# Editing a nanobody against ferrous iron transport protein A

The site on ferrous iron transport protein A from Verrucomicrobiales poses a mixed chemical problem. Nonpolar side chains on its strands lie among charged groups and loops rich in serine and glycine. A binder has to cover the greasy parts while leaving the polar ones with either a partner or access to water.

Target sequence: MPPALADHRDSGNAMTLNQVKAGCDVQIRVLSGPSCDRLRDLGFCEELRIRKISDGRNLICSICGTRMAISRELADQVFVCPVG

Starting nanobody (VHH): QVQLVESGGGLVQAGGSLRLSCAASGIILSRVVNAWYRQDPGKQRALVARIWMDDRTVYDDSVKGRFTISRDNAKNTVHLQMNSLKPEDTAVYYCNAVSLRRKREYWGQGTQVTVSS

Predicted complex (target, then binder):
Amino acid sequence: MPPALADHRDSGNAMTLNQVKAGCDVQIRVLSGPSCDRLRDLGFCEELRIRKISDGRNLICSICGTRMAISRELADQVFVCPVG
Amino acid sequence: QVQLVESGGGLVQAGGSLRLSCAASGIILSRVVNAWYRQDPGKQRALVARIWMDDRTVYDDSVKGRFTISRDNAKNTVHLQMNSLKPEDTAVYYCNAVSLRRKREYWGQGTQVTVSS
């Protein structure tokens, strides 16, 4: 049970959704960038767990049981930490 | 209240250098993700460089090898060293900070960089 993965102290394992390997579960920590309102309209929000399904020109991820495709540019505005 | 203030912009000839600085108050930059963005007229802000709390850096391909992002923890500042400047580097440059702990982003007011041919 490493405290760094529970993360209030050091977010050294943080990354953007664009950087996450396919098949991994992550937790959204913050939305940041010019398209944050659009991301919120799509259902992205802080503390939500999501699964990155695939990489490519568009990322496919699963949110609340719904799969969606987003651009890599949008994914780079979703700041996450690994779950687990 | 968090405030980010950019400085160091200006007019420079192609091939020259500028050093942008971002001074922060109300937030400790070593505890947040720092970035520089640029905005061309009529376009959205685009990432130029990012430095993570563990000093990992990311650069846009168009600036790799020419620009360097760095953080000075003692002064609570972030810098963008811009070398070998080209006319296409002309833009307003913005300092950005992302606090994972506070779940917020913060922006500076921007500083104009103009590169003459």

Residues are numbered sequentially along each chain, without an antibody numbering scheme. All structures here are modelled, and every change in binding is a computed estimate rather than a measurement.

At the start, the binder's V33, R50, W52, V98 and L100 gather around the target's F79. CDR2 also reaches the loop from target S11 to T16, while CDR3 meets target R29, V30, S32, G33 and E47. Each step edits the best design so far and is compared with it.

## Step 1: W52F and V98L

W52F in CDR2 with V98L in CDR3 is computed to be neutral, and neither is kept. The binder's W52 lies against target A14, M15, T16 and F79, and its V98 against target V30, S32 and F79. One side chain shrinks and the other grows, both staying nonpolar. The variant has no reliable pose, so its contacts cannot explain the result.

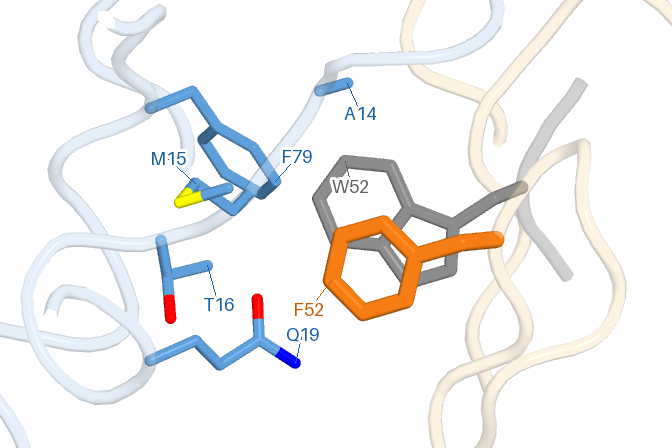
W52F with the old side chain in gray, the new in orange, and target A14, M15, T16, Q19 and F79 in blue. Throughout, dashed lines are the polar contacts of just the one model drawn; the discussion ignores those that don't recur across predictions.

## Step 2: R56H

Computed binding is essentially unchanged by R56H in CDR2, and arginine stays. The binder's R56 hydrogen-bonds to the backbone of target G12 and A14, whereas the shorter histidine makes no lasting contact. Elsewhere, binder R45 meets target P34 and binder W107 meets target G33. The lost bonds may be worth little, or these gains may offset them.

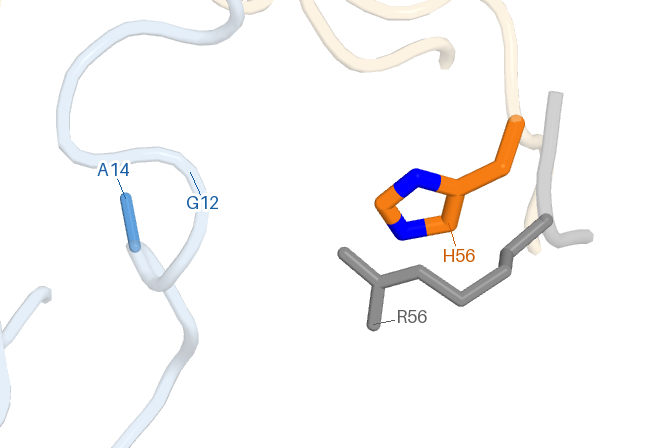
R56H beside target G12 and A14.

## Step 3: W52F and L100W

Pairing W52F with L100W in CDR3 is computed to be favorable, and both edits carry forward. The binder's W100 retains leucine's contacts with target R29 and F79, including the backbone hydrogen bond to R29, and extends to A14, V80 and C81. Binder F52 keeps target A14 and trades its other contacts for Q19.

Binder W107 gains target G33, and binder K103 comes up against the like-charged target R29. Broader nonpolar coverage from position 100 plausibly helps, but neither edit is tested alone.

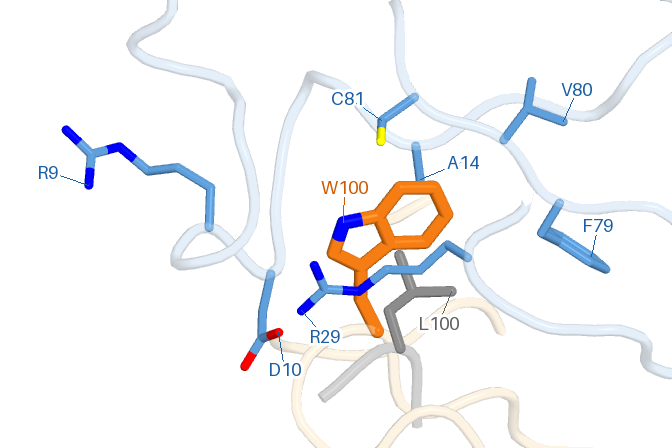
L100W among target A14, R29, F79, V80 and C81.

## Step 4: R101H

R101H in CDR3 is computed to be neutral and is set aside. The binder's arginine only grazes target R29, and histidine brushes D7, D10 and R29 just as lightly. This position appears to sit at the rim, where a side chain has little to gain or lose.

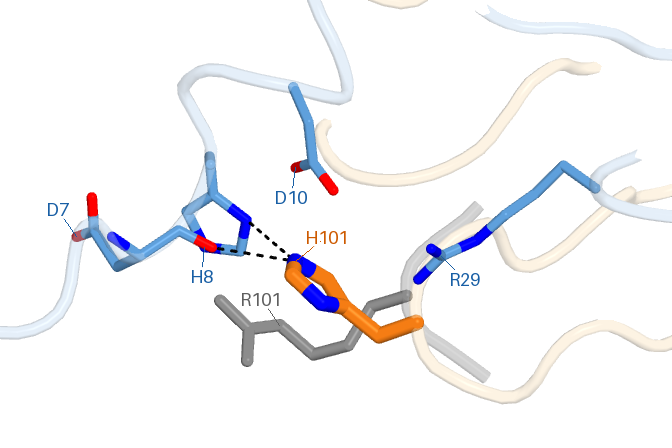
R101H near target D7, H8, D10 and R29.

## Step 5: F52Q and R56K

Together, the CDR2 edits F52Q and R56K are computed to be unfavorable and are dropped. The binder's F52 rests on target A14 and Q19, and its R56 bonds to the A14 backbone. Glutamine replaces a ring with a polar amide, while lysine keeps the charge but offers fewer hydrogen-bond donors. Either could matter, and the modelled pose is too uncertain to tell.

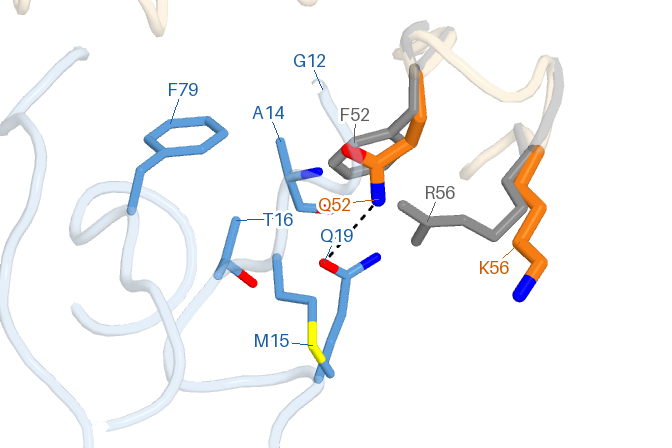
F52Q and R56K with target G12, A14, M15, Q19 and F79.

## Step 6: R101S

With R101S, the computed outcome is again neutral, so the best design so far stands. Binder S101 skims target R29 much as arginine does, and binder F52 picks up target M15. Removing both length and charge to so little effect supports a peripheral role for position 101.

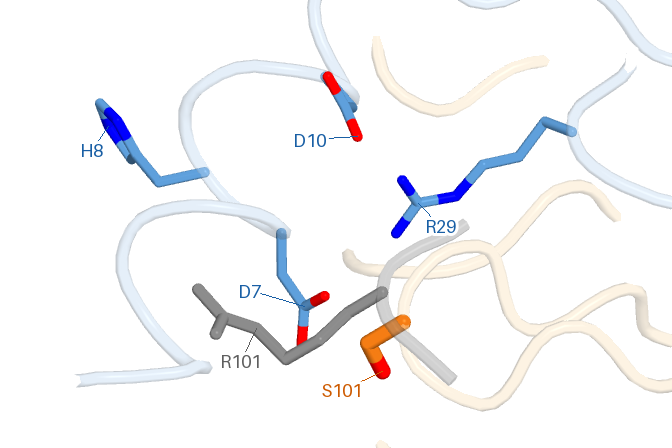
R101S alongside target D7, H8, D10 and R29.

## Step 7: F52P

F52P is computed to be strongly unfavorable and is discarded. The binder gives up the ring that covers target A14 and Q19, and the model finds no dependable placement for the variant. Proline also restricts the backbone and removes its NH group, so the cause could be lost packing, a distorted CDR2, or both.

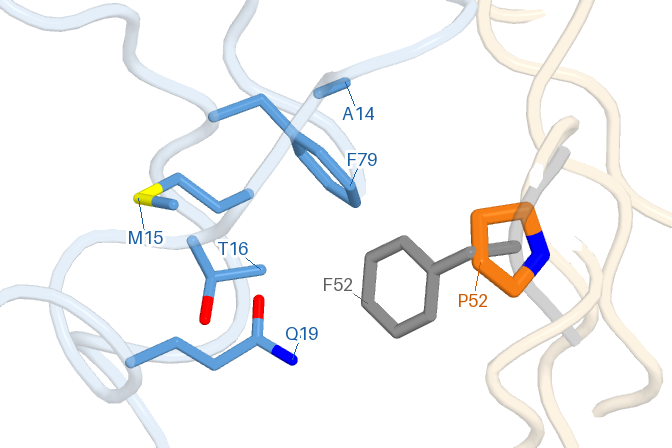
F52P facing target A14, M15, T16, Q19 and F79.

## Step 8: R56E and W100Q

The combination of R56E and W100Q is computed to be highly unfavorable, and neither is retained. Glutamate cannot donate the hydrogen bond that binder R56 makes to the target A14 backbone. Glutamine offers far less nonpolar surface than binder W100 spreads over target A14, R29, F79, V80 and C81. These explanations remain inferences, since no clear pose emerges.

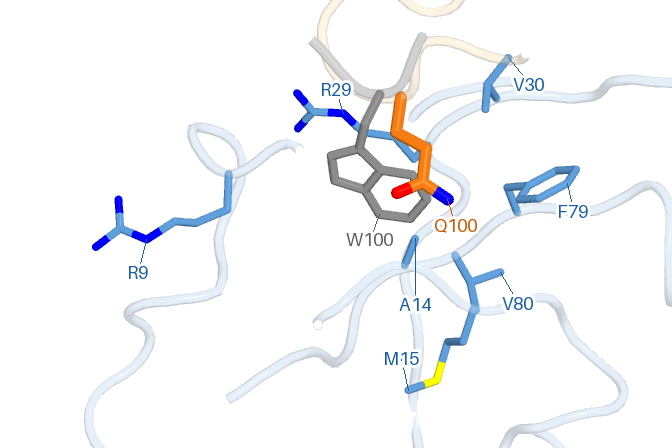
W100Q laid onto the earlier design's pose, with target A14, R29, F79 and V80.

## Step 9: S30E and V33A

In CDR1, S30E plus V33A is computed to be strongly unfavorable, so both are dropped. The binder's S30 has no persistent target contact, but its V33 leans on target F79. Alanine might leave a gap beside that ring. With the variant's placement unresolved, the new charge at binder position 30 could equally be involved.

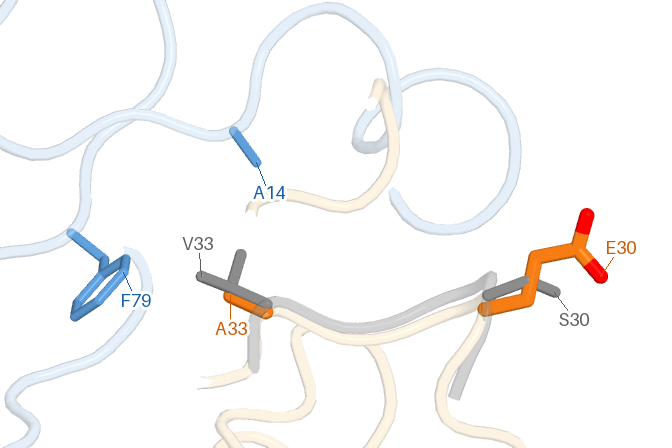
V33A and S30E with target A14 and F79.

## Step 10: D54Y and E105P

D54Y in CDR2 and E105P in CDR3 are jointly computed to be very unfavorable and go no further. The binder's D54 sits against target G12, where tyrosine would need more room. Its E105 lies on target S32 and hydrogen-bonds to both that residue and the G33 backbone, which proline's side chain cannot do. There is no trustworthy pose to distinguish these possible costs.

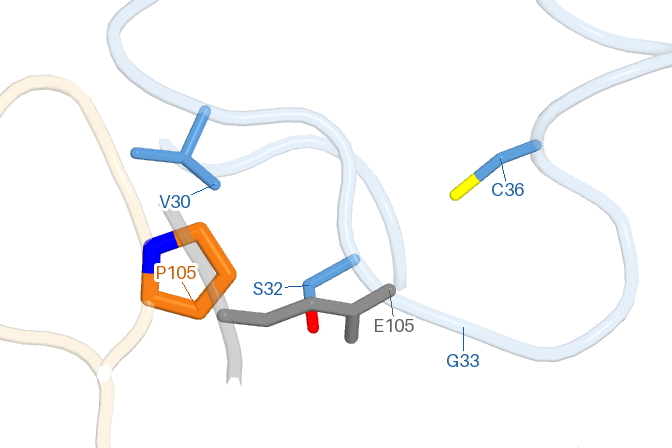
E105P next to target V30, S32, G33 and C36.

## Step 11: V98A and W100M

The CDR3 pair V98A and W100M is computed to be strongly favorable and becomes the best design so far. Binder A98 only brushes target V30 and S32, where valine pressed on both and on F79. Binder M100 holds target A14, R29, V80 and C81, but loses F79 and the backbone hydrogen bond to R29.

The gains lie elsewhere. Binder N96 now hydrogen-bonds to target S32, and binder Q44 meets target P34. Binder K103 leaves the positive target R29 and contacts E46. A smaller residue and a more flexible one may let the loop settle better, although their separate contributions are unknown.

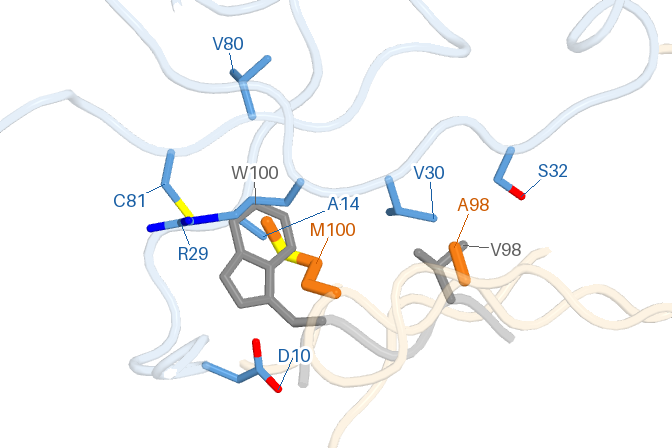
W100M and V98A with target A14, R29, V30, S32, V80 and C81.

## Step 12: F52Y and R56S

F52Y with R56S is computed to be strongly unfavorable, and the pair is not adopted. In the best design so far, binder F52 covers target A14, M15 and F79, a nonpolar setting that may not suit tyrosine's hydroxyl. Serine is probably too short to replace binder R56's bond to the target A14 backbone. The variant's pose is too doubtful to support either idea.

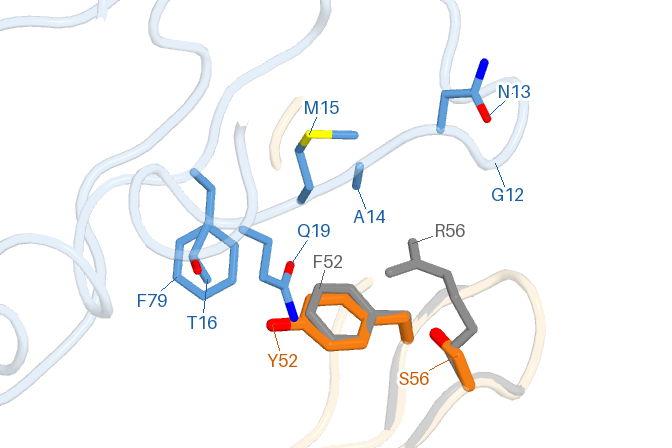
F52Y and R56S laid onto the earlier design's pose, with target G12, A14, M15 and F79.

## Step 13: R101S

On this newer background, R101S is computed to be neutral and is left out. Binder R101 has no stable contact, while serine forms a hydrogen bond to target D7. Binder Q44 loses target P34. An exposed hydrogen bond competes with water, which may be why this one adds no evident benefit.

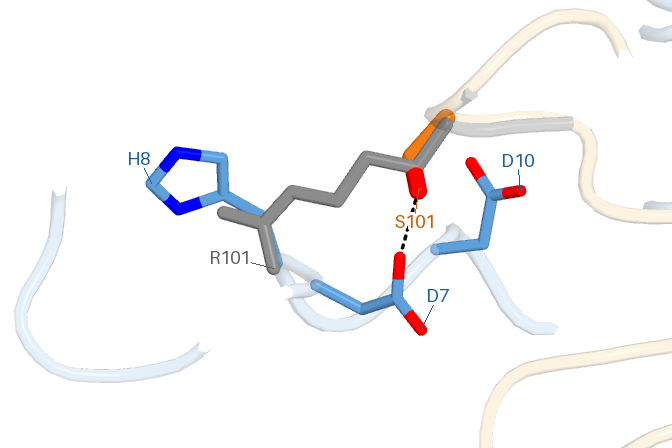
R101S by target D7, H8 and D10.

## Step 14: N96D

The single CDR3 edit N96D is computed to be highly unfavorable, so asparagine remains. Both binder side chains hydrogen-bond to target S32, and the contacts alone do not explain the drop. Aspartate has nearly the same shape but adds a negative charge and loses the amide donor. Partly burying that charge is a plausible cost.

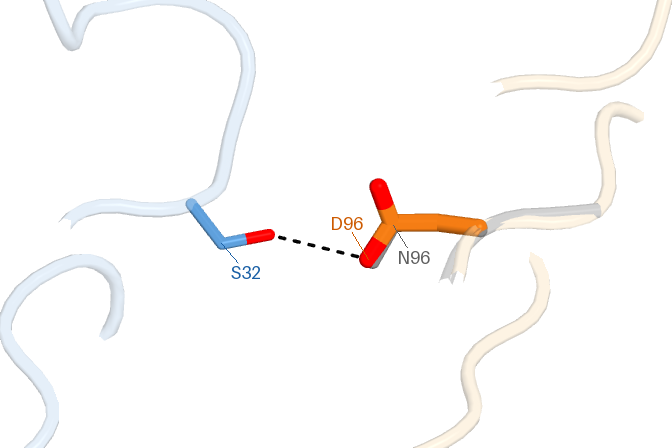
N96D at target S32.

## Step 15: V33S and D54E

Combining V33S with D54E is computed to be strongly unfavorable, and neither carries forward. Serine puts a small polar group where binder V33 meets target F79. Glutamate lengthens binder D54, which here scarcely reaches target G12. The model cannot place the variant with confidence. As in step 9, lost nonpolar bulk at binder position 33 is a suspect, though again a second edit accompanies it.

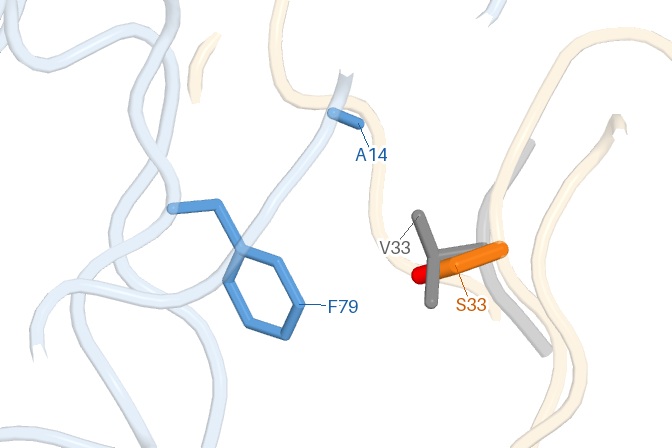
V33S laid onto the earlier design's pose, with target A14 and F79.

## Step 16: R104L and E105L

For R104L and E105L in CDR3, the result is computed to be very unfavorable, and both are discarded. Binder R104 makes only glancing contact with target V30, whereas binder E105 bonds to target S32 and the G33 backbone. Leucine cannot supply those bonds. Their loss would also fit step 10, but neither variant isolates it or yields a reliable pose.

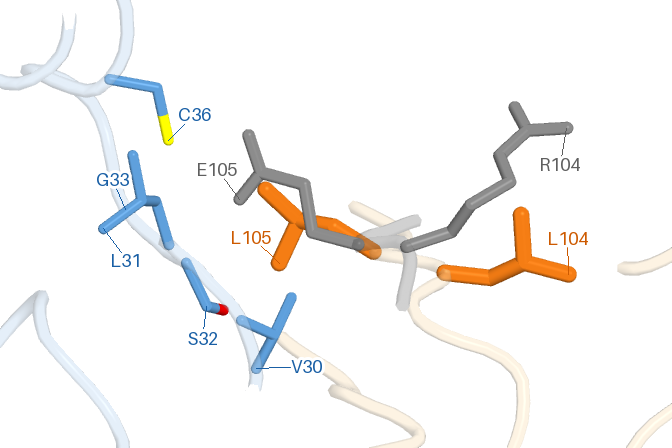
E105L and R104L along target V30, L31, S32 and G33.

## Step 17: K103Y

K103Y in CDR3 is computed to be unfavorable, and lysine stays. The binder's K103 lies against target E46 and E47 and forms a salt bridge with E47. Tyrosine touches both and adds target R29, but carries no charge. Beside these acidic residues, extra packing apparently does not make up for the ion pair.

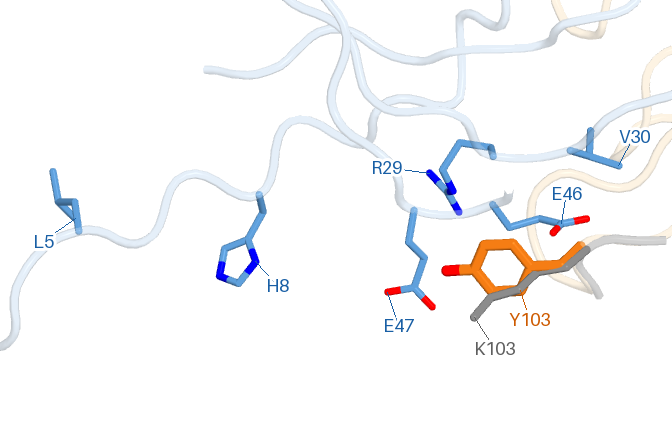
K103Y with target R29, E46 and E47.

## Step 18: V33I

V33I in CDR1 is computed to be favorable and is kept. The binder's isoleucine sits on target F79 as valine does, and framework R45 gains contact with target P34. The additional carbon may fill the space beside the ring more fully while preserving valine's branched shape. That reading also fits the paired losses with alanine and serine here.

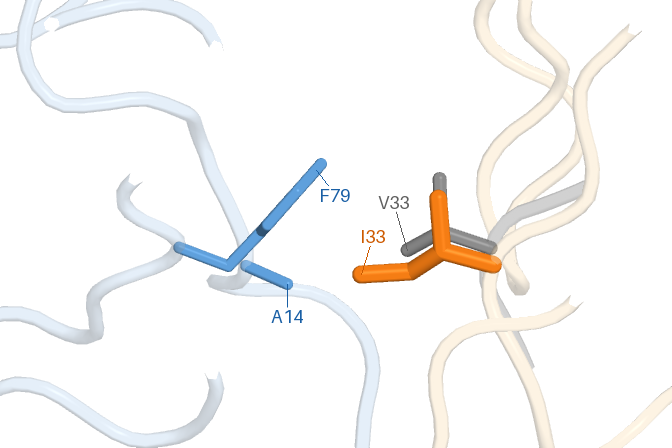
V33I beside target A14 and F79.

## Step 19: R50V and M100F

R50V in CDR2 with M100F in CDR3 is computed to be strongly unfavorable and is not kept. Binder R50 forms a salt bridge with target D76, bonds to its backbone and lies against F79. Valine retains only a faint touch on F79. Binder M100, by now on target A14, R29, F79 and C81, gives way to a ring that loses F79 and adds D10 and V30.

In the framework, binder Y37 gains target G33 and a bond to the S32 backbone, and binder L47 meets target D76. These evidently fail to compensate. The lost salt bridge is a likely cost, but it is not separated from M100F.

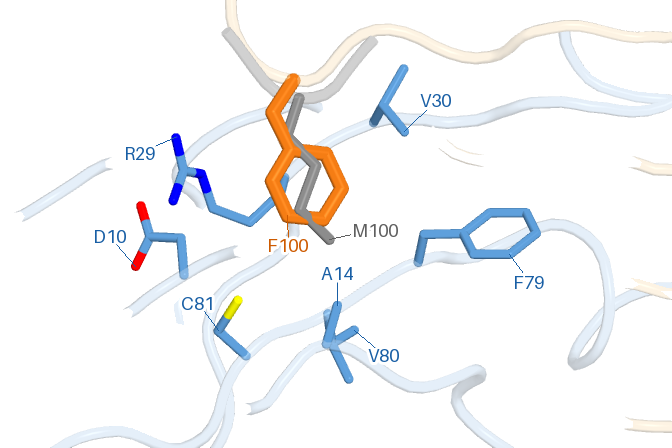
M100F among target D10, A14, R29, V30, F79 and C81.

## The resulting design

The best design overall comes from step 18 and carries V33I, W52F, V98A and L100M. It is computed to be strongly favorable relative to the start, and its interface is modelled with confidence.

Final sequence: QVQLVESGGGLVQAGGSLRLSCAASGIILSRVINAWYRQDPGKQRALVARIFMDDRTVYDDSVKGRFTISRDNAKNTVHLQMNSLKPEDTAVYYCNAASMRRKREYWGQGTQVTVSS

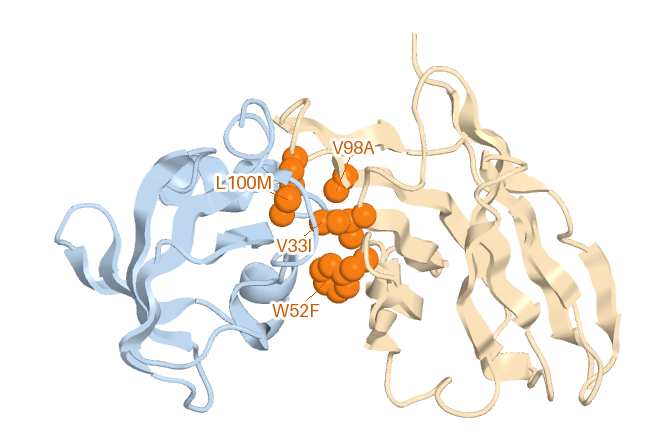
The final complex, with the target in pale blue, the binder in pale orange and the side chains that differ from the start as orange spheres.

## What this target wants from a binder

The predictions favor a fitted nonpolar cluster around target F79 and A14, supplied by binder I33, F52 and M100. Isoleucine is preferred to valine at 33. Flexible methionine at 100 and small alanine at 98 are favored as a pair, so more bulk is not always better.

Around that cluster, the predictions favor matched polar groups: a neutral amide at binder 96 for target S32, and a positive side chain at binder 103 for target E47. Binder R50 against target D76 and binder E105 against target S32 and G33 also look worth preserving, though that evidence comes from paired edits. Framework Y37, R45 and W107 cover target G33 and P34.

Binder position 101 tolerates histidine and serine, and position 56 accepts histidine in the starting design. The clearest things to avoid, by these predictions, are proline at binder 52, aspartate at 96 and trading the charge at 103 for tyrosine. Less certainly, they also argue against small or polar replacements in the cluster around target F79.